# Mutating a minibinder against a Glycomyces PH domain-containing protein

The target was a PH domain-containing protein from Glycomyces.

Target sequence: MSDRPTDNREQRTAMQEQTMTEIGQLDYRPRKSRIGAWIGAVVALGGFTALSFTLGAQTSEGGTVTWADQAGMIGLGAIGAGIALSFLRLRVRADAKGIEVVNVTAKRFFPWQVVTAINFTDKMTWATVELADDDEMSIMAIQVSDKERAVAAIKHLRALLEQSRS

Starting binder sequence: LFALFHYYFFFPNPYFPLLMKITEEEVKKNPGMPMEEILKKVKKRMKKELKDELSEEELEELIEEMESDMYWLIELFRMPLDQ

The predicted pose of the binder on its target:
Amino acid sequence: MSDRPTDNREQRTAMQEQTMTEIGQLDYRPRKSRIGAWIGAVVALGGFTALSFTLGAQTSEGGTVTWADQAGMIGLGAIGAGIALSFLRLRVRADAKGIEVVNVTAKRFFPWQVVTAINFTDKMTWATVELADDDEMSIMAIQVSDKERAVAAIKHLRALLEQSRS
Amino acid sequence: LFALFHYYFFFPNPYFPLLMKITEEEVKKNPGMPMEEILKKVKKRMKKELKDELSEEELEELIEEMESDMYWLIELFRMPLDQ
């Protein structure tokens, strides 16, 4: 039995136990919005592709550039699908240091020291992080449509915020 | 605009906005009340608001469909009241 390795082992065990008893990291993505994004992408691309076949049948005898018209319709579908799939990037990550919010067009990290609260928007659509100086940012990943999952995510974020204050 | 799409696509029941409003009001009026008591108040008020639009059988079916939504909505509205 060695006291010196036991001292290091006890420090490692205490740090591991402290880490294990700390509120864990959160990595959250919306569920229903992801399903909706895939359905929307398939409908957009499939719909405009079907329209492209209809347009080709109408213009094929004119000797015009039907390939450009067909490509344009499929391109519009692809743009629509891309927009729909951009909602798959919605995410929120948090740990003992702070919260990272990934929205459709923005990605921001806020240390807990500047965060005052985690609430829902006035419209009760998604969560918000309230910041110092009466500023705020939407957490679009935490949407009310995910019901109990969204409530649990907010509870987890608030627990991390409360832990950071102690 | 996103809020309108969000509610329309993900909450197709036309009475969900009414449920949300009633649940918020009952939770705010009764802080600290047990879940089962708030649930009874929300159900009673939904029945009162819709008694002229739905038959008693239709109203009971609606209340049963929305009961799971009542539970998580009550938890949701309780949670932001850290004051």

All structures and binding outcomes here were computed, not measured.

## 1. Y7F and F77W

In the starting design, Y7F with F77W seemed unfavorable to predicted binding. Binder Y7 had hydrogen-bonded to the backbone of target K123 and M124, and binder F77 had rested against M124. The variant could not be placed reliably. Losing the tyrosine hydroxyl or adding tryptophan's bulk may have been responsible.

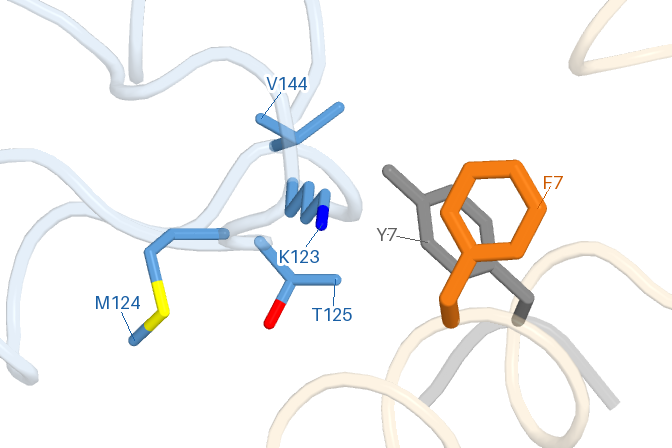
Y7F near target K123, M124 and V144, with the old side chain gray, the new one orange and target residues blue. The close-ups each come from a single predicted structure, whose polar contacts are dashed; the discussion ignores those that don't recur across predictions.

## 2. H6F and M79I

For H6F with M79I, the prediction was strongly unfavorable. Binder H6 had touched target T125 and V144 and hydrogen-bonded to S145, while binder M79 had lain against target V151, I154, K155 and R158. No dependable pose emerged. Phenylalanine lacks histidine's hydrogen-bonding nitrogens, and branched isoleucine may have fitted less readily than flexible methionine.

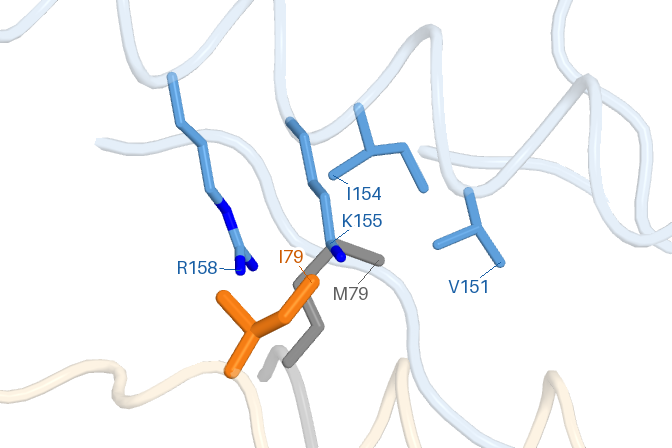
M79I beside target V151, I154, K155 and R158.

## 3. H6L, S68H and M79L

Predicted affinity after H6L, S68H and M79L stood far below that of the starting design. Binder S68 had made no lasting contact, so suspicion fell on the leucines, which replaced the partners of target S145 and I154. With the geometry uncertain, their effects could not be separated.

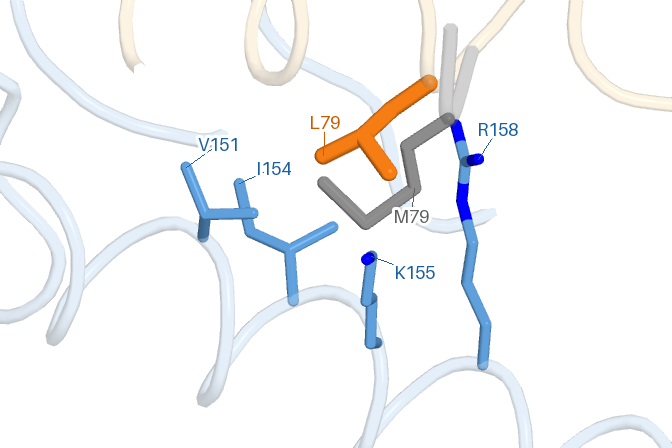
M79L beside target V151, I154, K155 and R158.

## 4. F2M and Y7F

F2M with Y7F was worth a look because it impaired predicted binding. Binder F2 had leaned on target T125 and W126. This variant, whose placement was unclear, gave up both that aromatic ring and the hydroxyl of binder Y7, and either loss could have mattered.

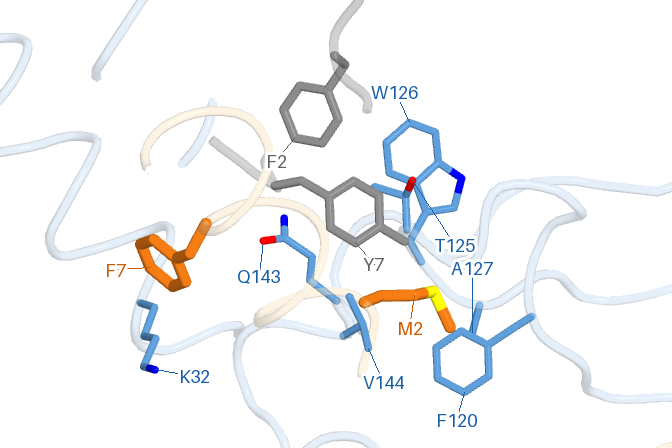
F2M and Y7F overlaid on the earlier pose, near target T125, W126 and V144.

## 5. A3H, S68H and F77H

Together, A3H, S68H and F77H appeared favorable to predicted binding. Binder A3 had touched target K123, whereas H3 hydrogen-bonded to target T125. Binder H68 bonded to target E148, where serine had found no steady partner, and H77 exchanged phenylalanine's packing on target M124 for a hydrogen bond to D122.

Binder Y7 also shifted a backbone bond from target K123 to D122, while binder M20 and L76 left target M124. Histidine, able to donate or accept hydrogen bonds, plausibly suited these polar sites. All three mutations were carried forward.

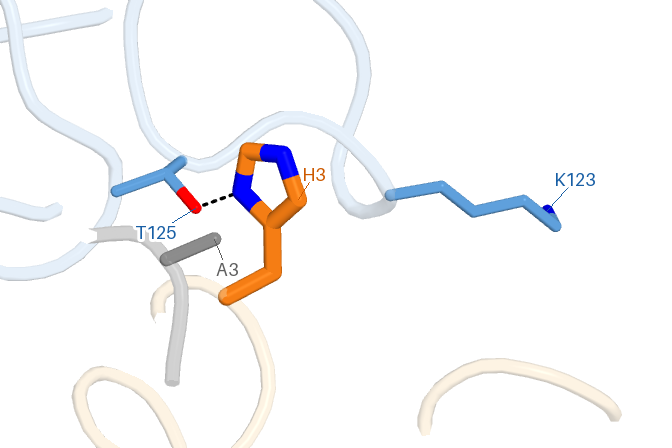
A3H beside target K123 and T125.

## 6. F2P, F10Y and L76M

The computed verdict on F2P, F10Y and L76M was strongly unfavorable. Binder F2 had contacted target T125 and W126, binder F10 target K32 and S145, and binder L76 target F120, T121, D122 and V151. No trustworthy pose showed which change mattered, though proline removed an aromatic ring and may have distorted the start of the first helix.

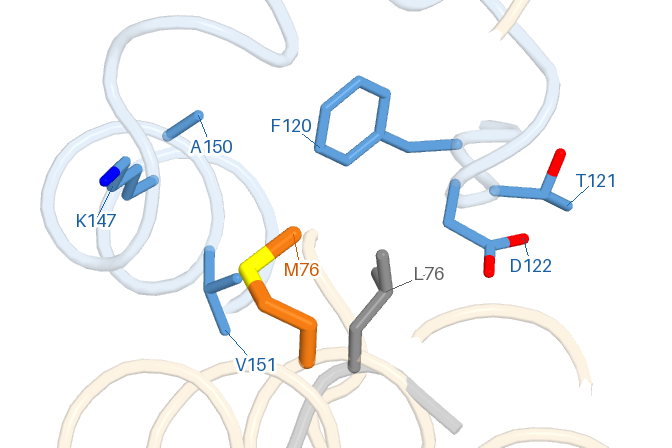
L76M overlaid on the earlier pose, near target F120, T121, D122 and V151.

## 7. L73E and L81F

Modelled affinity after L73E and L81F fell far below that of the best design so far. Binder L73 had packed against target D122, while binder L81 had only grazed target N119, T121 and R158. Repulsion between the new glutamate and D122 was a plausible cause, but the variant's position remained unresolved.

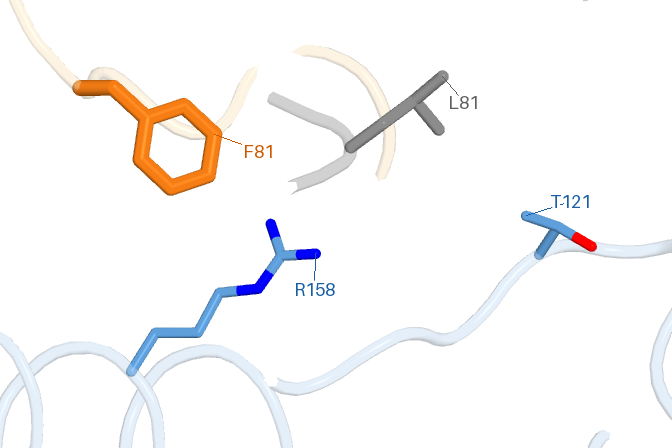
L81F overlaid on the earlier pose, near target T121 and R158.

## 8. F10Y and P80N

F10Y with P80N deserved attention because it greatly improved predicted binding. Binder Y10 kept the ring's packing on target K32 and S145 and added a hydrogen bond to the K32 backbone. Binder P80 had bonded to target R158 through its backbone; N80 bonded to both R158 and the backbone of target F120.

Binder M79 also gained contact with target V151 and a backbone bond to R158, although binder E24 drew near the like-charged target D122. The added hydrogen bonds near the end of the fourth helix probably helped anchor it. Both mutations were kept.

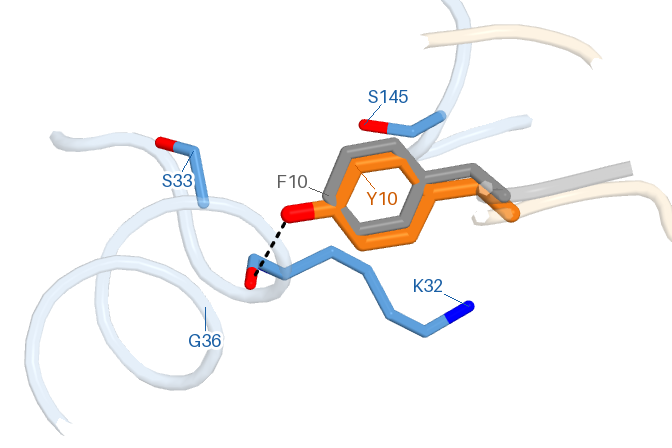
F10Y beside target K32, S33, G36 and S145.

## 9. D69A and L76F

Placed in the best design so far, D69A and L76F looked highly unfavorable to predicted binding. Alanine could not preserve the salt bridge from binder D69 to target K147, and phenylalanine may have fitted poorly in leucine's place by target F120 and V151. There was no reliable structure to test either idea.

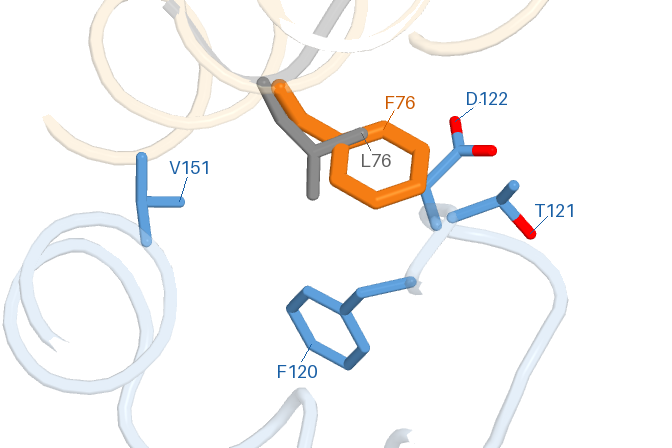
L76F overlaid on the earlier pose, near target F120, T121, D122 and V151.

## 10. Y10F and E75D

For Y10F with E75D, the prediction was essentially no effect. Binder F10 lost the bond to target K32 but kept its packing. The shorter binder D75 left target V151 but retained the salt bridge to K155. The hydroxyl thus seemed dispensable, hinting that P80N had mattered more in variant 8, though no variant isolated it. Neither Y10F nor E75D was adopted.

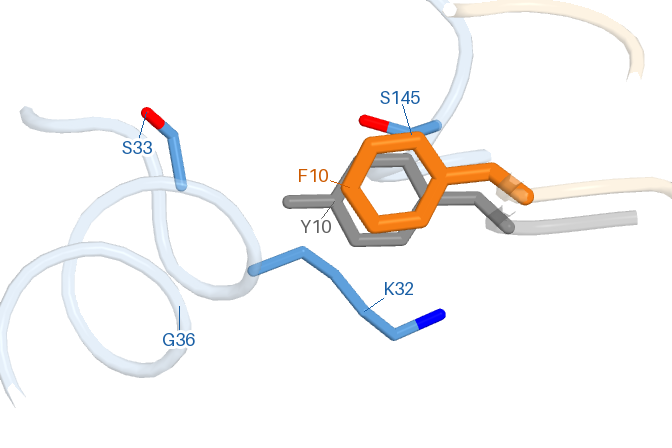
Y10F beside target K32, S33, G36 and S145.

## 11. H3Y and H6L

Expected affinity after H3Y and H6L stood below that of the best design so far. Both binder histidines had touched target T125, and H6 had also met target Q143 and bonded to S145. Neither replacement held a steady contact. Binder F2 and Y7 lost contacts too, suggesting that the first helix had loosened.

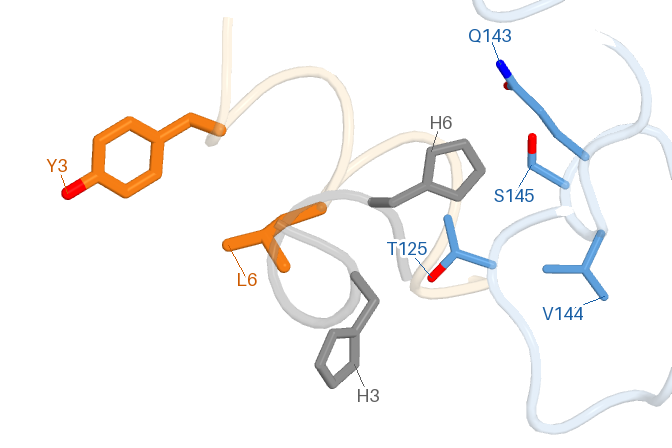
H3Y and H6L near target T125, Q143, V144 and S145.

## 12. Y10H and F11L

Y10H with F11L merited a look because it weakened predicted binding. The binder's two rings had covered target K32, V144, S145 and K147, but their smaller replacements found no stable partners. Binder F2 and H6 also lost packing, so large aromatics here probably helped seat the helix.

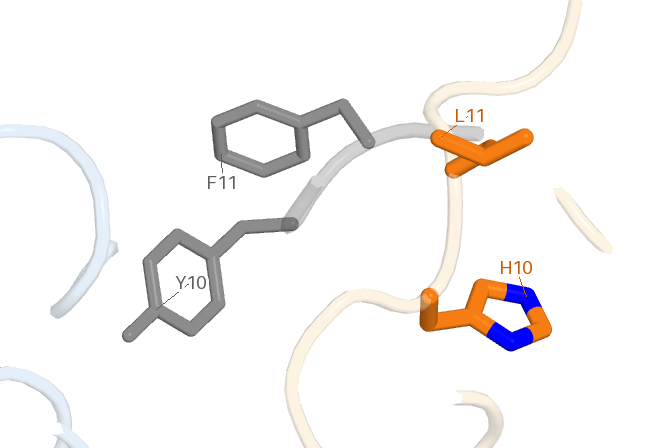
Y10H and F11L, with the old binder overlaid on the new pose and no target residue near enough to draw.

## 13. Y7F, E24D and E75F

Y7F, E24D and E75F seemed very unfavorable to computed binding. Binder Y7 had bonded to the backbone of target D122, while binder E24 and E75 had formed salt bridges with target K123 and K155, respectively. The pose was uncertain, but removing a hydroxyl, shortening one acid and replacing another put all these polar links at risk.

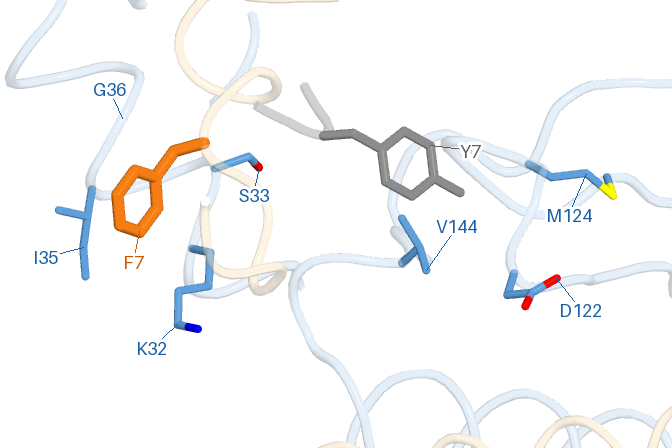
Y7F overlaid on the earlier pose, near target K32, D122, M124 and V144.

## 14. D69K, E75F and M79W

The prediction for D69K, E75F and M79W was sharply unfavorable. The binder lost the acids paired with target K147 and K155, and its new lysine could have repelled K147. Tryptophan may also have crowded methionine's site by target V151 and I154. No convincing pose distinguished these possibilities.

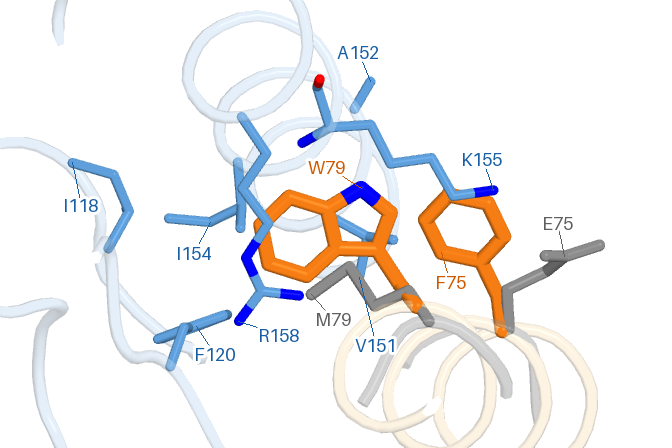
M79W and E75F overlaid on the earlier pose, near target V151, I154, K155 and R158.

## 15. L76F and N80Q

Predicted affinity after L76F and N80Q lay far below that of the best design so far. Binder F76 touched the same target residues as leucine had. The longer binder Q80 lost asparagine's bonds to target F120 and R158, instead meeting T121 and bonding to the D122 backbone. The salt bridge from binder E24 to target K123 also disappeared. Extra size at either position may have shifted the fit.

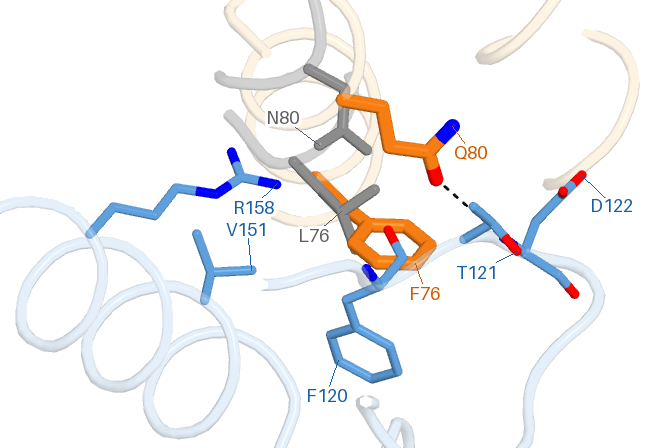
L76F and N80Q near target F120, T121, D122, V151 and R158.

## 16. E26V and L76M

E26V with L76M was of interest because it left predicted binding about the same. Binder position 26 had no steady contact before or after, and M76 retained leucine's contacts with target F120, T121, D122 and V151. With L76M and F10Y each tolerated elsewhere, F2P became the likeliest cause of the drop in variant 6. Neither E26V nor L76M was kept.

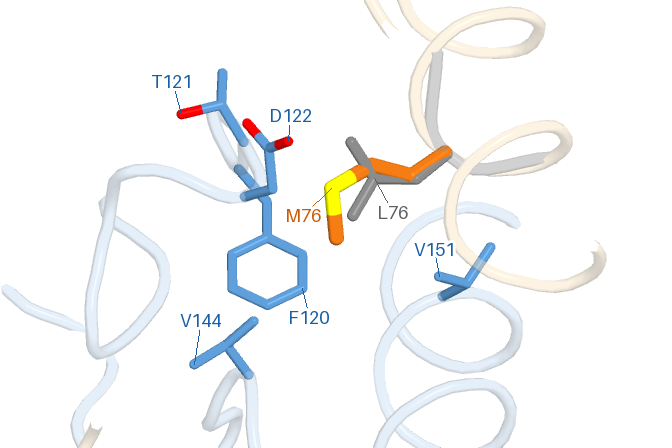
L76M beside target F120, T121, D122 and V151.

## 17. M79D and Q83D

Introduced into the best design so far, M79D and Q83D seemed unfavorable to predicted binding. Binder M79, in the fourth helix, had rested against target V151, I154 and K155, with a backbone hydrogen bond to R158, and the binder's last residue, Q83, had touched target R158. Both new aspartates formed salt bridges with R158, but binder D79 kept only the packing against target K155. The added charge pairs probably did not make up for the lost nonpolar contact with target V151 and I154. Neither mutation was carried forward.

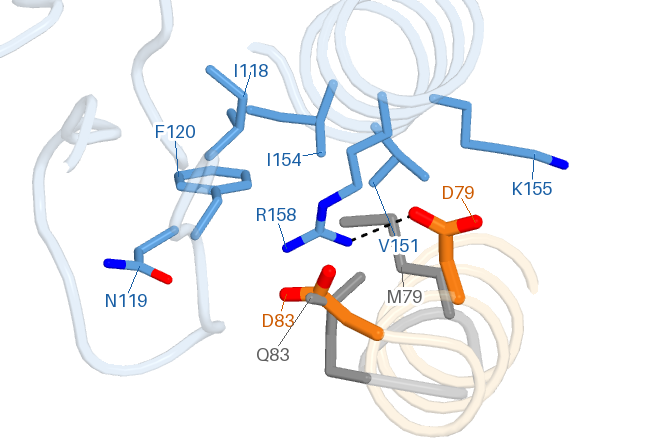
M79D and Q83D near target V151, I154, K155 and R158.

## What the predictions favored

The best design overall was variant 8, carrying A3H, F10Y, S68H, F77H and P80N, with predicted binding far better than at the start.

Final sequence: LFHLFHYYFYFPNPYFPLLMKITEEEVKKNPGMPMEEILKKVKKRMKKELKDELSEEELEELIEEMEHDMYWLIELHRMNLDQ

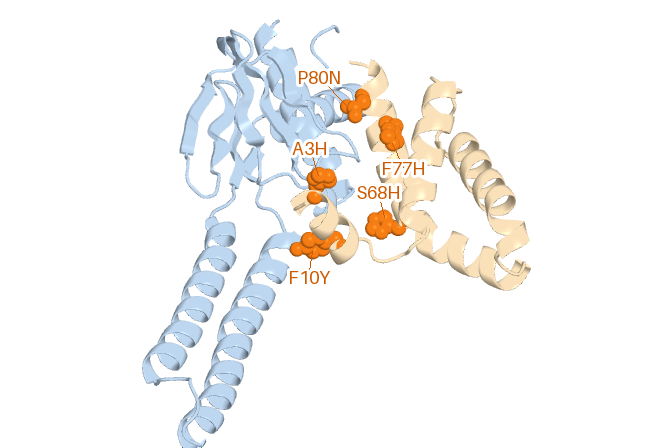
The final complex, with the target pale blue, the binder pale orange and side chains that differ from the start as orange spheres.

In and just after the binder's first helix, the predictions favored large aromatics: F2 against target W126, tyrosine or phenylalanine at 10 against target K32, and F11 against target V144, S145 and K147. Between them they favored polar rings: H3 by target T125, H6 bonding to target S145 and Y7 reaching the target backbone.

In the fourth helix, they favored acids at 69 and 75 facing target K147 and K155, with nonpolar packing from binder W72, L73, leucine or methionine at 76, and M79. Around these, binder H68, H77 and N80 supplied hydrogen bonds to target E148, D122, F120 and R158.

The changes to avoid, each tested only in combination, were proline at binder position 2, nonpolar replacements at 6 or 7, smaller residues at 10 and 11, loss of the acids at 69 or 75, an acid at 73, and extra bulk at 76 or 80. Every variant that replaced M79 also had weaker predicted binding.